# Editing a minibinder against endoribonuclease YbeY

The target is endoribonuclease YbeY from an Oscillospiraceae bacterium.

Target sequence: MNYIDLSIGEGVSFKKEQEDIIYDIVNKVCDEEKLPFDIYLSVIVVSKEEIRKINLEQRNIDKPTDVLSFPSLNFSKDYKLLDKIDKKDLDPQYNAVFLGDMVICYDKIIEQAEEYGHSKERELSYLTVHSMYHLLGYDHEDLQMKKDMRLKEEKILSL

Starting binder sequence: NAELDAIEAEVETRPFISYVKVWLRLMAVRERDDSPEVREQIAEIFAKVEEIRELFGQGPLRARV

Computed backbone of the complex, before any changes:
Amino acid sequence: MNYIDLSIGEGVSFKKEQEDIIYDIVNKVCDEEKLPFDIYLSVIVVSKEEIRKINLEQRNIDKPTDVLSFPSLNFSKDYKLLDKIDKKDLDPQYNAVFLGDMVICYDKIIEQAEEYGHSKERELSYLTVHSMYHLLGYDHEDLQMKKDMRLKEEKILSL
Amino acid sequence: NAELDAIEAEVETRPFISYVKVWLRLMAVRERDDSPEVREQIAEIFAKVEEIRELFGQGPLRARV
């Protein structure tokens, strides 16, 4: 069973509906990638000011963003996850692999959904898929990697 | 500092720890008390987090967007 360790900051809104979207996406990604283990991740919902401070500290960019992903797994240039995980990567408390942190500014996501003309649910779903693939070691530093990651994201979002 | 002691104890007992959660808690303490003693204890806690991450084979801390 996959787990989400959810932390919601003071003065921010993140309800059961939003949490259910994250669980649905996490399960879909794990099933599609055929992970032979359960996972858990930390989901941390923060204000625009808080994510701005994190973004500045971690990326040297002094502005809020929608989601920051902090992978815990140690990846090589080859991001075939199954070849890199063994029993020592399992947390004995959860019997699951810790993927890392997903830091969400839902207020920023709502703003972006309005700007793009999408529902906030669709925007959250896309960014959650995007974050999940980062936590699994995918990246988009060059054109081929970007195309590969986009194809995986679109597949999850189709159903 | 009681909050710092609690954070430190949690870091010492958990093999897989959220760096971001630790960072947020430490910065909240520092915002309320920026004394040299608090800064030193915060630095010690960060050092323990790095040590534990390396011990359990976790990758380097890098934010992705």

All structures here are computed, and each edit's effect is inferred from the predicted interface rather than measured.

## F16R and V20A

If we introduce F16R and V20A into the binder, predicted binding holds steady. Loop residue F16 lies against the target's D89, L90, D91 and F98. Arginine keeps the F98 contact and forms salt bridges with target D83 and D89. In helix 2, the smaller A20 no longer reaches target I44 and V103, and hydrogen bonds to target S7 and S72 disappear elsewhere. Gains and losses may cancel. The starting design remains the parent sequence, the one we edit next.

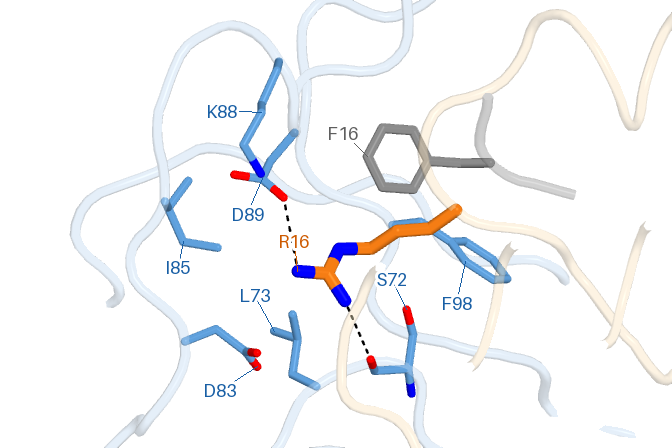
F16R, with the old side chain in gray, the new one in orange, and target residues including D83, D89 and F98 in blue. Dashes in these pictures mark polar contacts in a single prediction; the discussion ignores those that don't recur across predictions.

## I17L and R53E

I17L and R53E are predicted to make the binder less potent at binding than the parent sequence. Loop residue I17 only grazes target F98, while L17 has no stable partner on the target, nor does either residue at position 53 in helix 3. Contacts with target K53, S72 and F98 are lost elsewhere, so the effect may be indirect. We discard both edits.

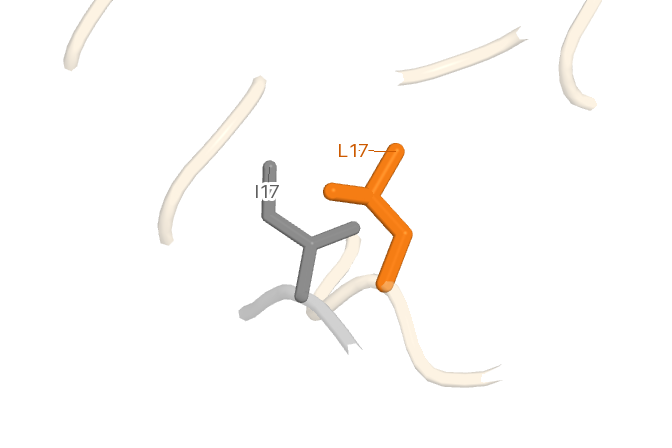
I17L, with no target residue near enough to be drawn.

## K21G and V65S

With K21G and V65S applied, binding is expected to be maintained. Glycine in helix 2 gives up a salt bridge to target D5 and a hydrogen bond to target S7, though new bonds from binder S18 and V20 may compensate. At the binder's C-terminus, serine loses valine's contact with target R59 but preserves the backbone hydrogen bonds to target H130, H134 and H140. Neither edit is carried forward.

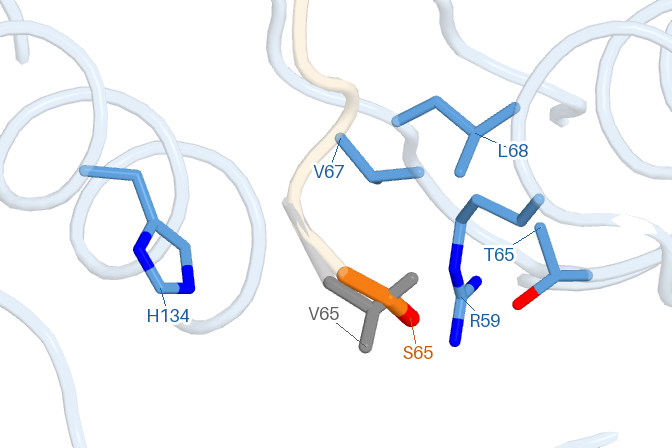
V65S beside target R59, T65, V67, L68 and H134.

## Q58D and R64Y

Against this target, Q58D with R64Y is predicted to be unfavorable. Both lie in the binder's tail loop. D58 loses the hydrogen bond to target S72, and neighboring binder G59 loses its own. Y64 still rests on target P71 and H134, but a neutral ring cannot replace arginine's salt bridge to target D139. Either edit could be responsible, and we keep the parent sequence.

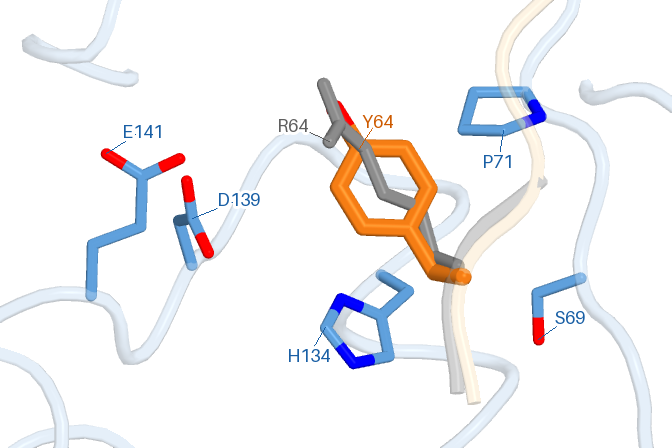
R64Y among target S69, P71, H134, D139 and E141.

## Q58M and G59A

The computed outcome of Q58M and G59A is a gain in binding. Methionine gives up glutamine's hydrogen bond and only brushes target S72 and N74, while A59 retains the backbone pairing with S72. These contacts do not explain the gain. Alanine allows fewer backbone conformations than glycine, so it might steady the loop, but the two edits are not tested apart. This mutant becomes the parent sequence.

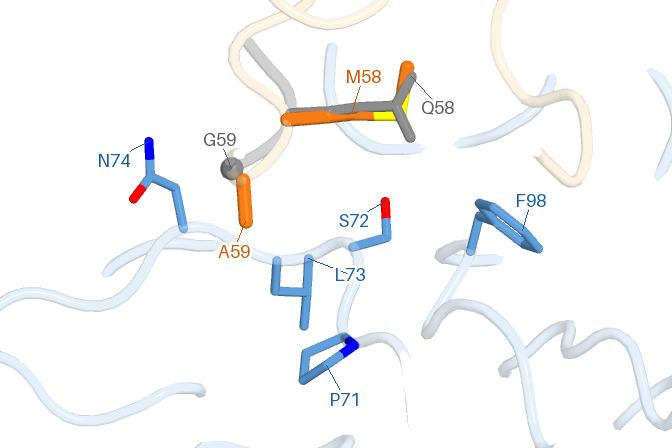
Q58M and G59A near target P71, S72, L73, N74 and F98.

## Y19W and W23F

Consider Y19W and W23F in helix 2, which together improve modelled binding. W19, like the tyrosine before it, makes only glancing contact with target D101. F23 loses tryptophan's hydrogen bond to target E57 yet still covers K53, I54 and E57 on the target's helix, suggesting that a nonpolar ring suffices there. Elsewhere, binder S18 gains a hydrogen bond to target S42, and binder R53 gains one to the backbone of target P71. Both edits join the parent sequence.

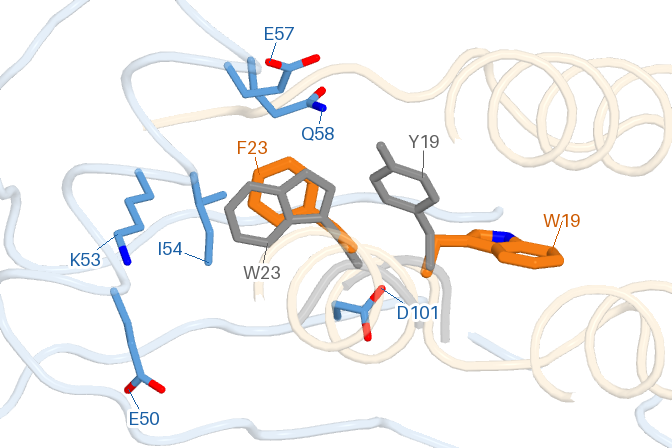
Y19W and W23F with target K53, I54, E57, Q58 and D101.

## A63L and R64E

If we introduce A63L and R64E, we see much looser predicted binding. L63 keeps alanine's contacts with target R59 and F70 and adds S69. E64, however, loses everything arginine had: the backbone pairing with target S69, the packing against target P71 and H134, and the salt bridge to target D139. Repulsion between glutamate and that aspartate plausibly displaces the tail, although leucine may contribute. We drop this mutant.

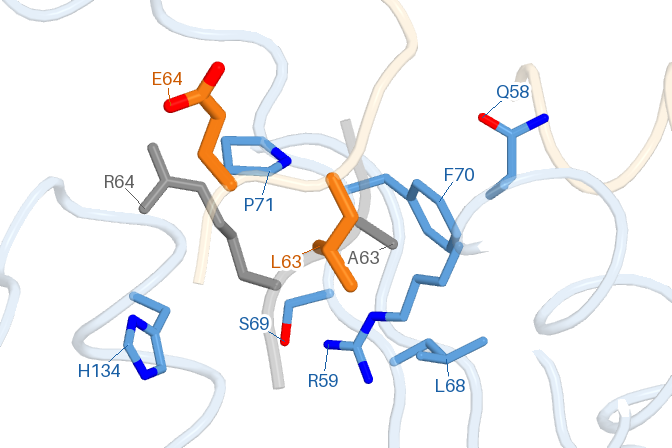
A63L and R64E near target R59, S69, F70, P71 and H134.

## R62E

R62E is expected to leave the binder about as potent at binding as the parent sequence. Either side chain at this tail position merely skims target S69, F70 and P71, which probably explains why reversing the charge matters so little. Binder L24 picks up a contact with target E50, but the parent sequence stays as it is.

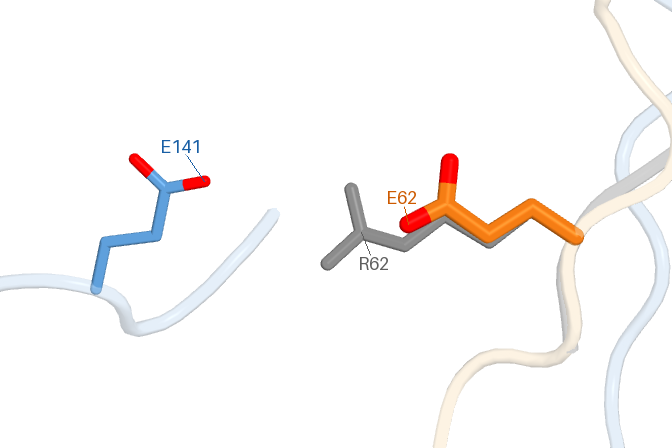
R62E and target E141.

## A63E and V65W

With A63E and V65W applied, modelled binding is reduced. E63 leaves target F70 and hardly reaches target R59. W65 leans on target H134, but the backbone hydrogen bonds to all three histidines are gone, and binder R64 loses its pairing with target S69. The added charge, the added bulk or both seem to unseat the tail. Neither edit is kept.

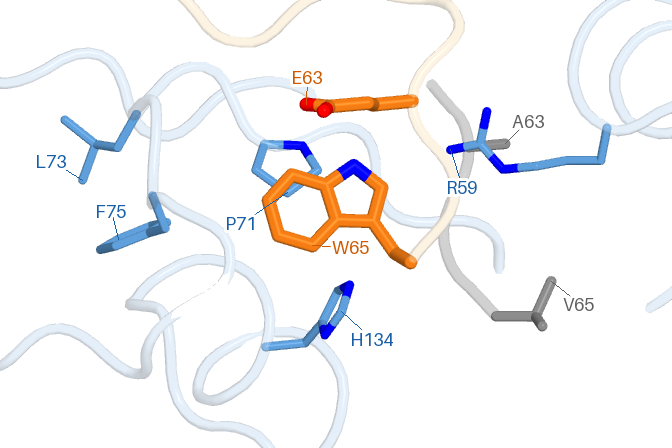
A63E and V65W, with the old binder overlaid on the new pose, near target R59, P71, L73, F75 and H134.

## L61H and V65L

For L61H with V65L, the prediction is unfavorable. In the tail, H61 stays against target F70 and adds a hydrogen bond to target Q58, while L65 keeps valine's contacts and adds target T65. Nothing local accounts for the decline, though binder F23 loses target K53 and binder R53 loses target P71. Extra contacts at the edited sites need not improve the whole interface, and we keep the parent sequence.

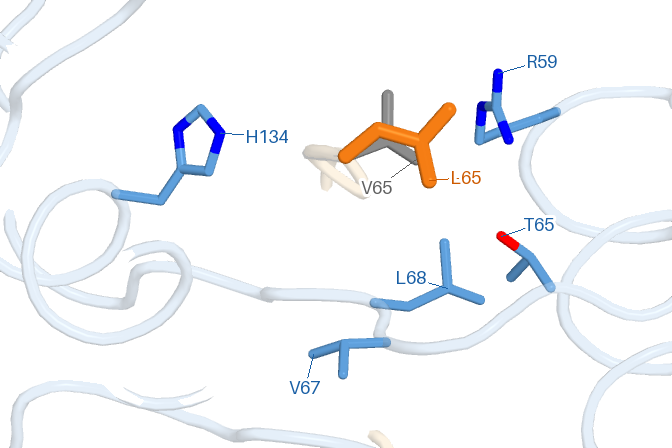
V65L beside target R59, T65, V67, L68 and H134.

## F16M and S18E

The predicted outcome of F16M and S18E is a loss of binding. M16 holds target D91 and F98 but lets go of D89 and L90. In the same binder loop, E18 trades serine's hydrogen bonds to target S42 and D101 for one to target Y40, and brings a negative charge close to target D5. That repulsion and the thinner packing could both contribute. We set this mutant aside.

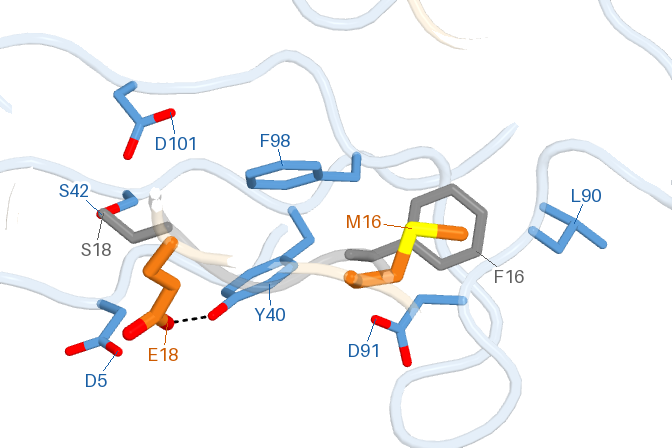
F16M and S18E among target D5, Y40, S42, D91, F98 and D101.

## V20Y and F56Q

Consider V20Y and F56Q, which greatly worsen predicted binding. V20 nestles among target I44, F70, D101 and V103, whereas F56 in helix 3 only grazes target K88 and D89. The mutant cannot be placed reliably on the target, so its contacts are unknown. Tyrosine may be too large for valine's niche, or losing F56 may disturb the binder itself. Both edits are discarded.

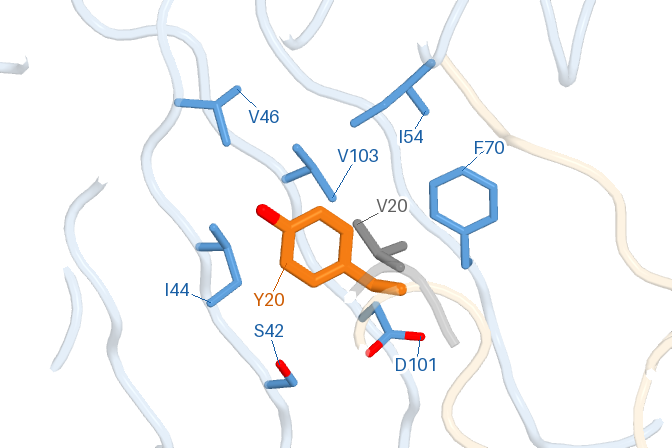
V20Y with target residues including I44, F70, D101 and V103.

## A63I and R64K

If we introduce A63I and R64K, looser binding is predicted. I63 keeps target R59 and F70 and adds Q58 and L68, while K64 reproduces arginine's contacts, including the salt bridge to target D139. The contacts offer no clear cause. A branched side chain may crowd position 63, or lysine may imitate arginine's flat, charged tip imperfectly. The parent sequence is unchanged.

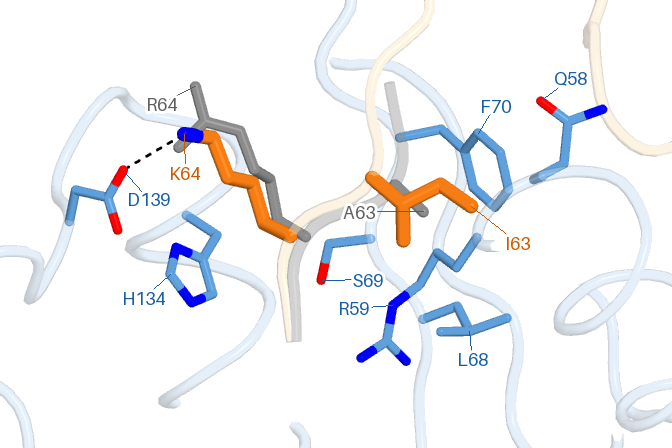
A63I and R64K near target Q58, R59, L68, F70, H134 and D139.

## F46L

F46L is predicted to render the binder more potent at binding than the parent sequence. F46 in helix 3 scarcely meets target E57, and leucine has no lasting target contact, so the benefit is probably indirect. Binder W19, L24 and M58 now settle against target E57, E50 and F98, respectively, while hydrogen bonds to target S7, S42 and P71 lapse. The smaller side chain may let the helices seat differently. We carry F46L forward.

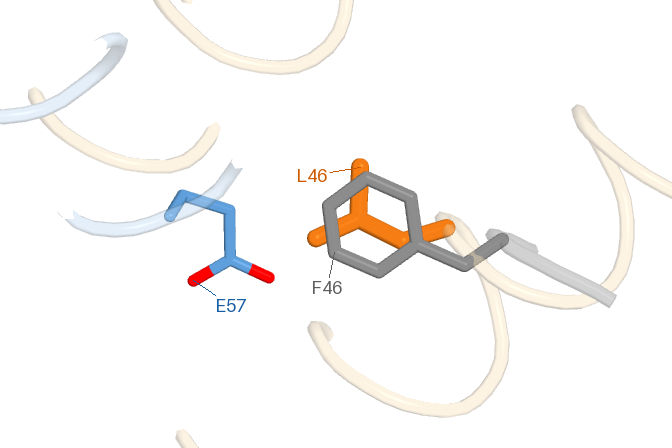
F46L and target E57.

## F16R and L26A

With F16R and L26A applied, computed binding is enhanced. R16 keeps target F98 but loses phenylalanine's contacts with target L90 and D91. Position 26 in helix 2 has no stable target contact before or after. Binder K21 and R53 regain their hydrogen bonds to target S7 and P71, while binder A59 slips off target N74. The edited sites do not explain the gain, and F16R made no real difference alongside V20A, so neither edit can take the credit alone. Both enter the parent sequence.

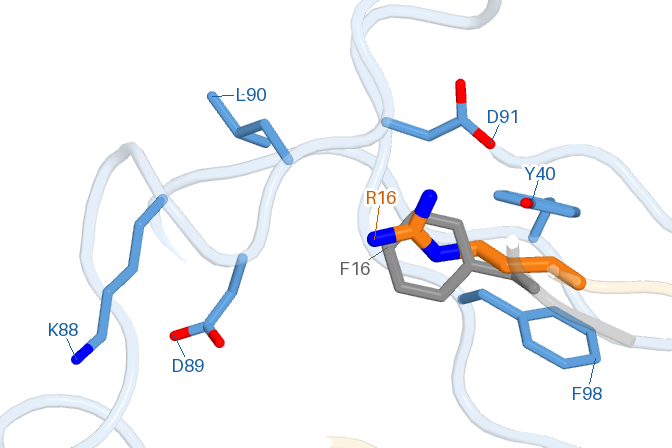
F16R near target Y40, K88, D89, L90, D91 and F98.

## V20S and A63N

Against this target, V20S with A63N is predicted to be strongly unfavorable. S20 forms hydrogen bonds to target D101 but abandons the nonpolar side chains of target I44, F70 and V103. N63 keeps alanine's contacts and adds a bond to the backbone of target Q58. The new polar bonds seem a poor exchange for hydrophobic packing, although the larger residue at 63 may also cost something. We keep neither edit.

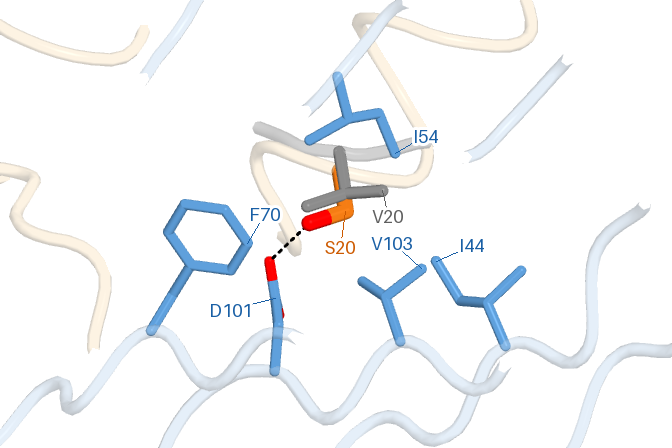
V20S among target I44, I54, F70, D101 and V103.

## The resulting design

The best design carries F16R, Y19W, W23F, L26A, F46L, Q58M and G59A. It is predicted to bind far better than the starting design, and its interface is modelled with confidence.

Final sequence: NAELDAIEAEVETRPRISWVKVFLRAMAVRERDDSPEVREQIAEILAKVEEIRELFGMAPLRARV

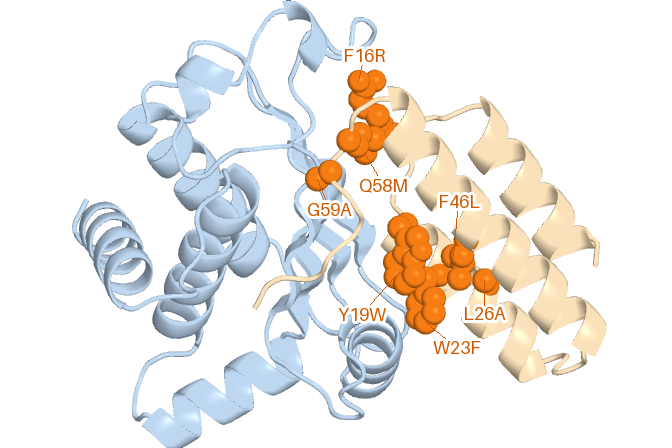
The whole final complex, with the target in pale blue, the binder in pale orange and the side chains that differ from the start as orange spheres.

## What this target wants from a binder

The predictions favor a binder that grips with helix 2 and its tail. On the helix, position 20 suits a small nonpolar residue, with valine reaching target I44, F70 and V103. Alanine is tolerated in one pair of edits, whereas mutants carrying tyrosine or serine fare far worse. Aromatic W19 and F23, with aliphatic L24, cover the target helix from E50 to Q58. In the preceding loop, the favored choices are a small hydrogen-bonding serine at 18, facing target D101, and arginine or phenylalanine at 16, against target F98.

In the tail, the predictions favor preserving backbone hydrogen bonds: binder A59 to target S72, binder R64 to target S69, and binder V65 to target H130, H134 and H140. The preferred side chains are methionine at 58 paired with alanine at 59, leucine at 61 against target F70, a small alanine at 63, arginine at 64 for target D139 and E141, and a compact residue at 65. Positions off the interface can also matter, as F46L shows.

Most edits come in pairs, so the cautions are inferences: avoid large or polar residues at binder position 20, added bulk at 63 or 65, and acidic side chains at 18 or 64, where the target presents negative charges of its own.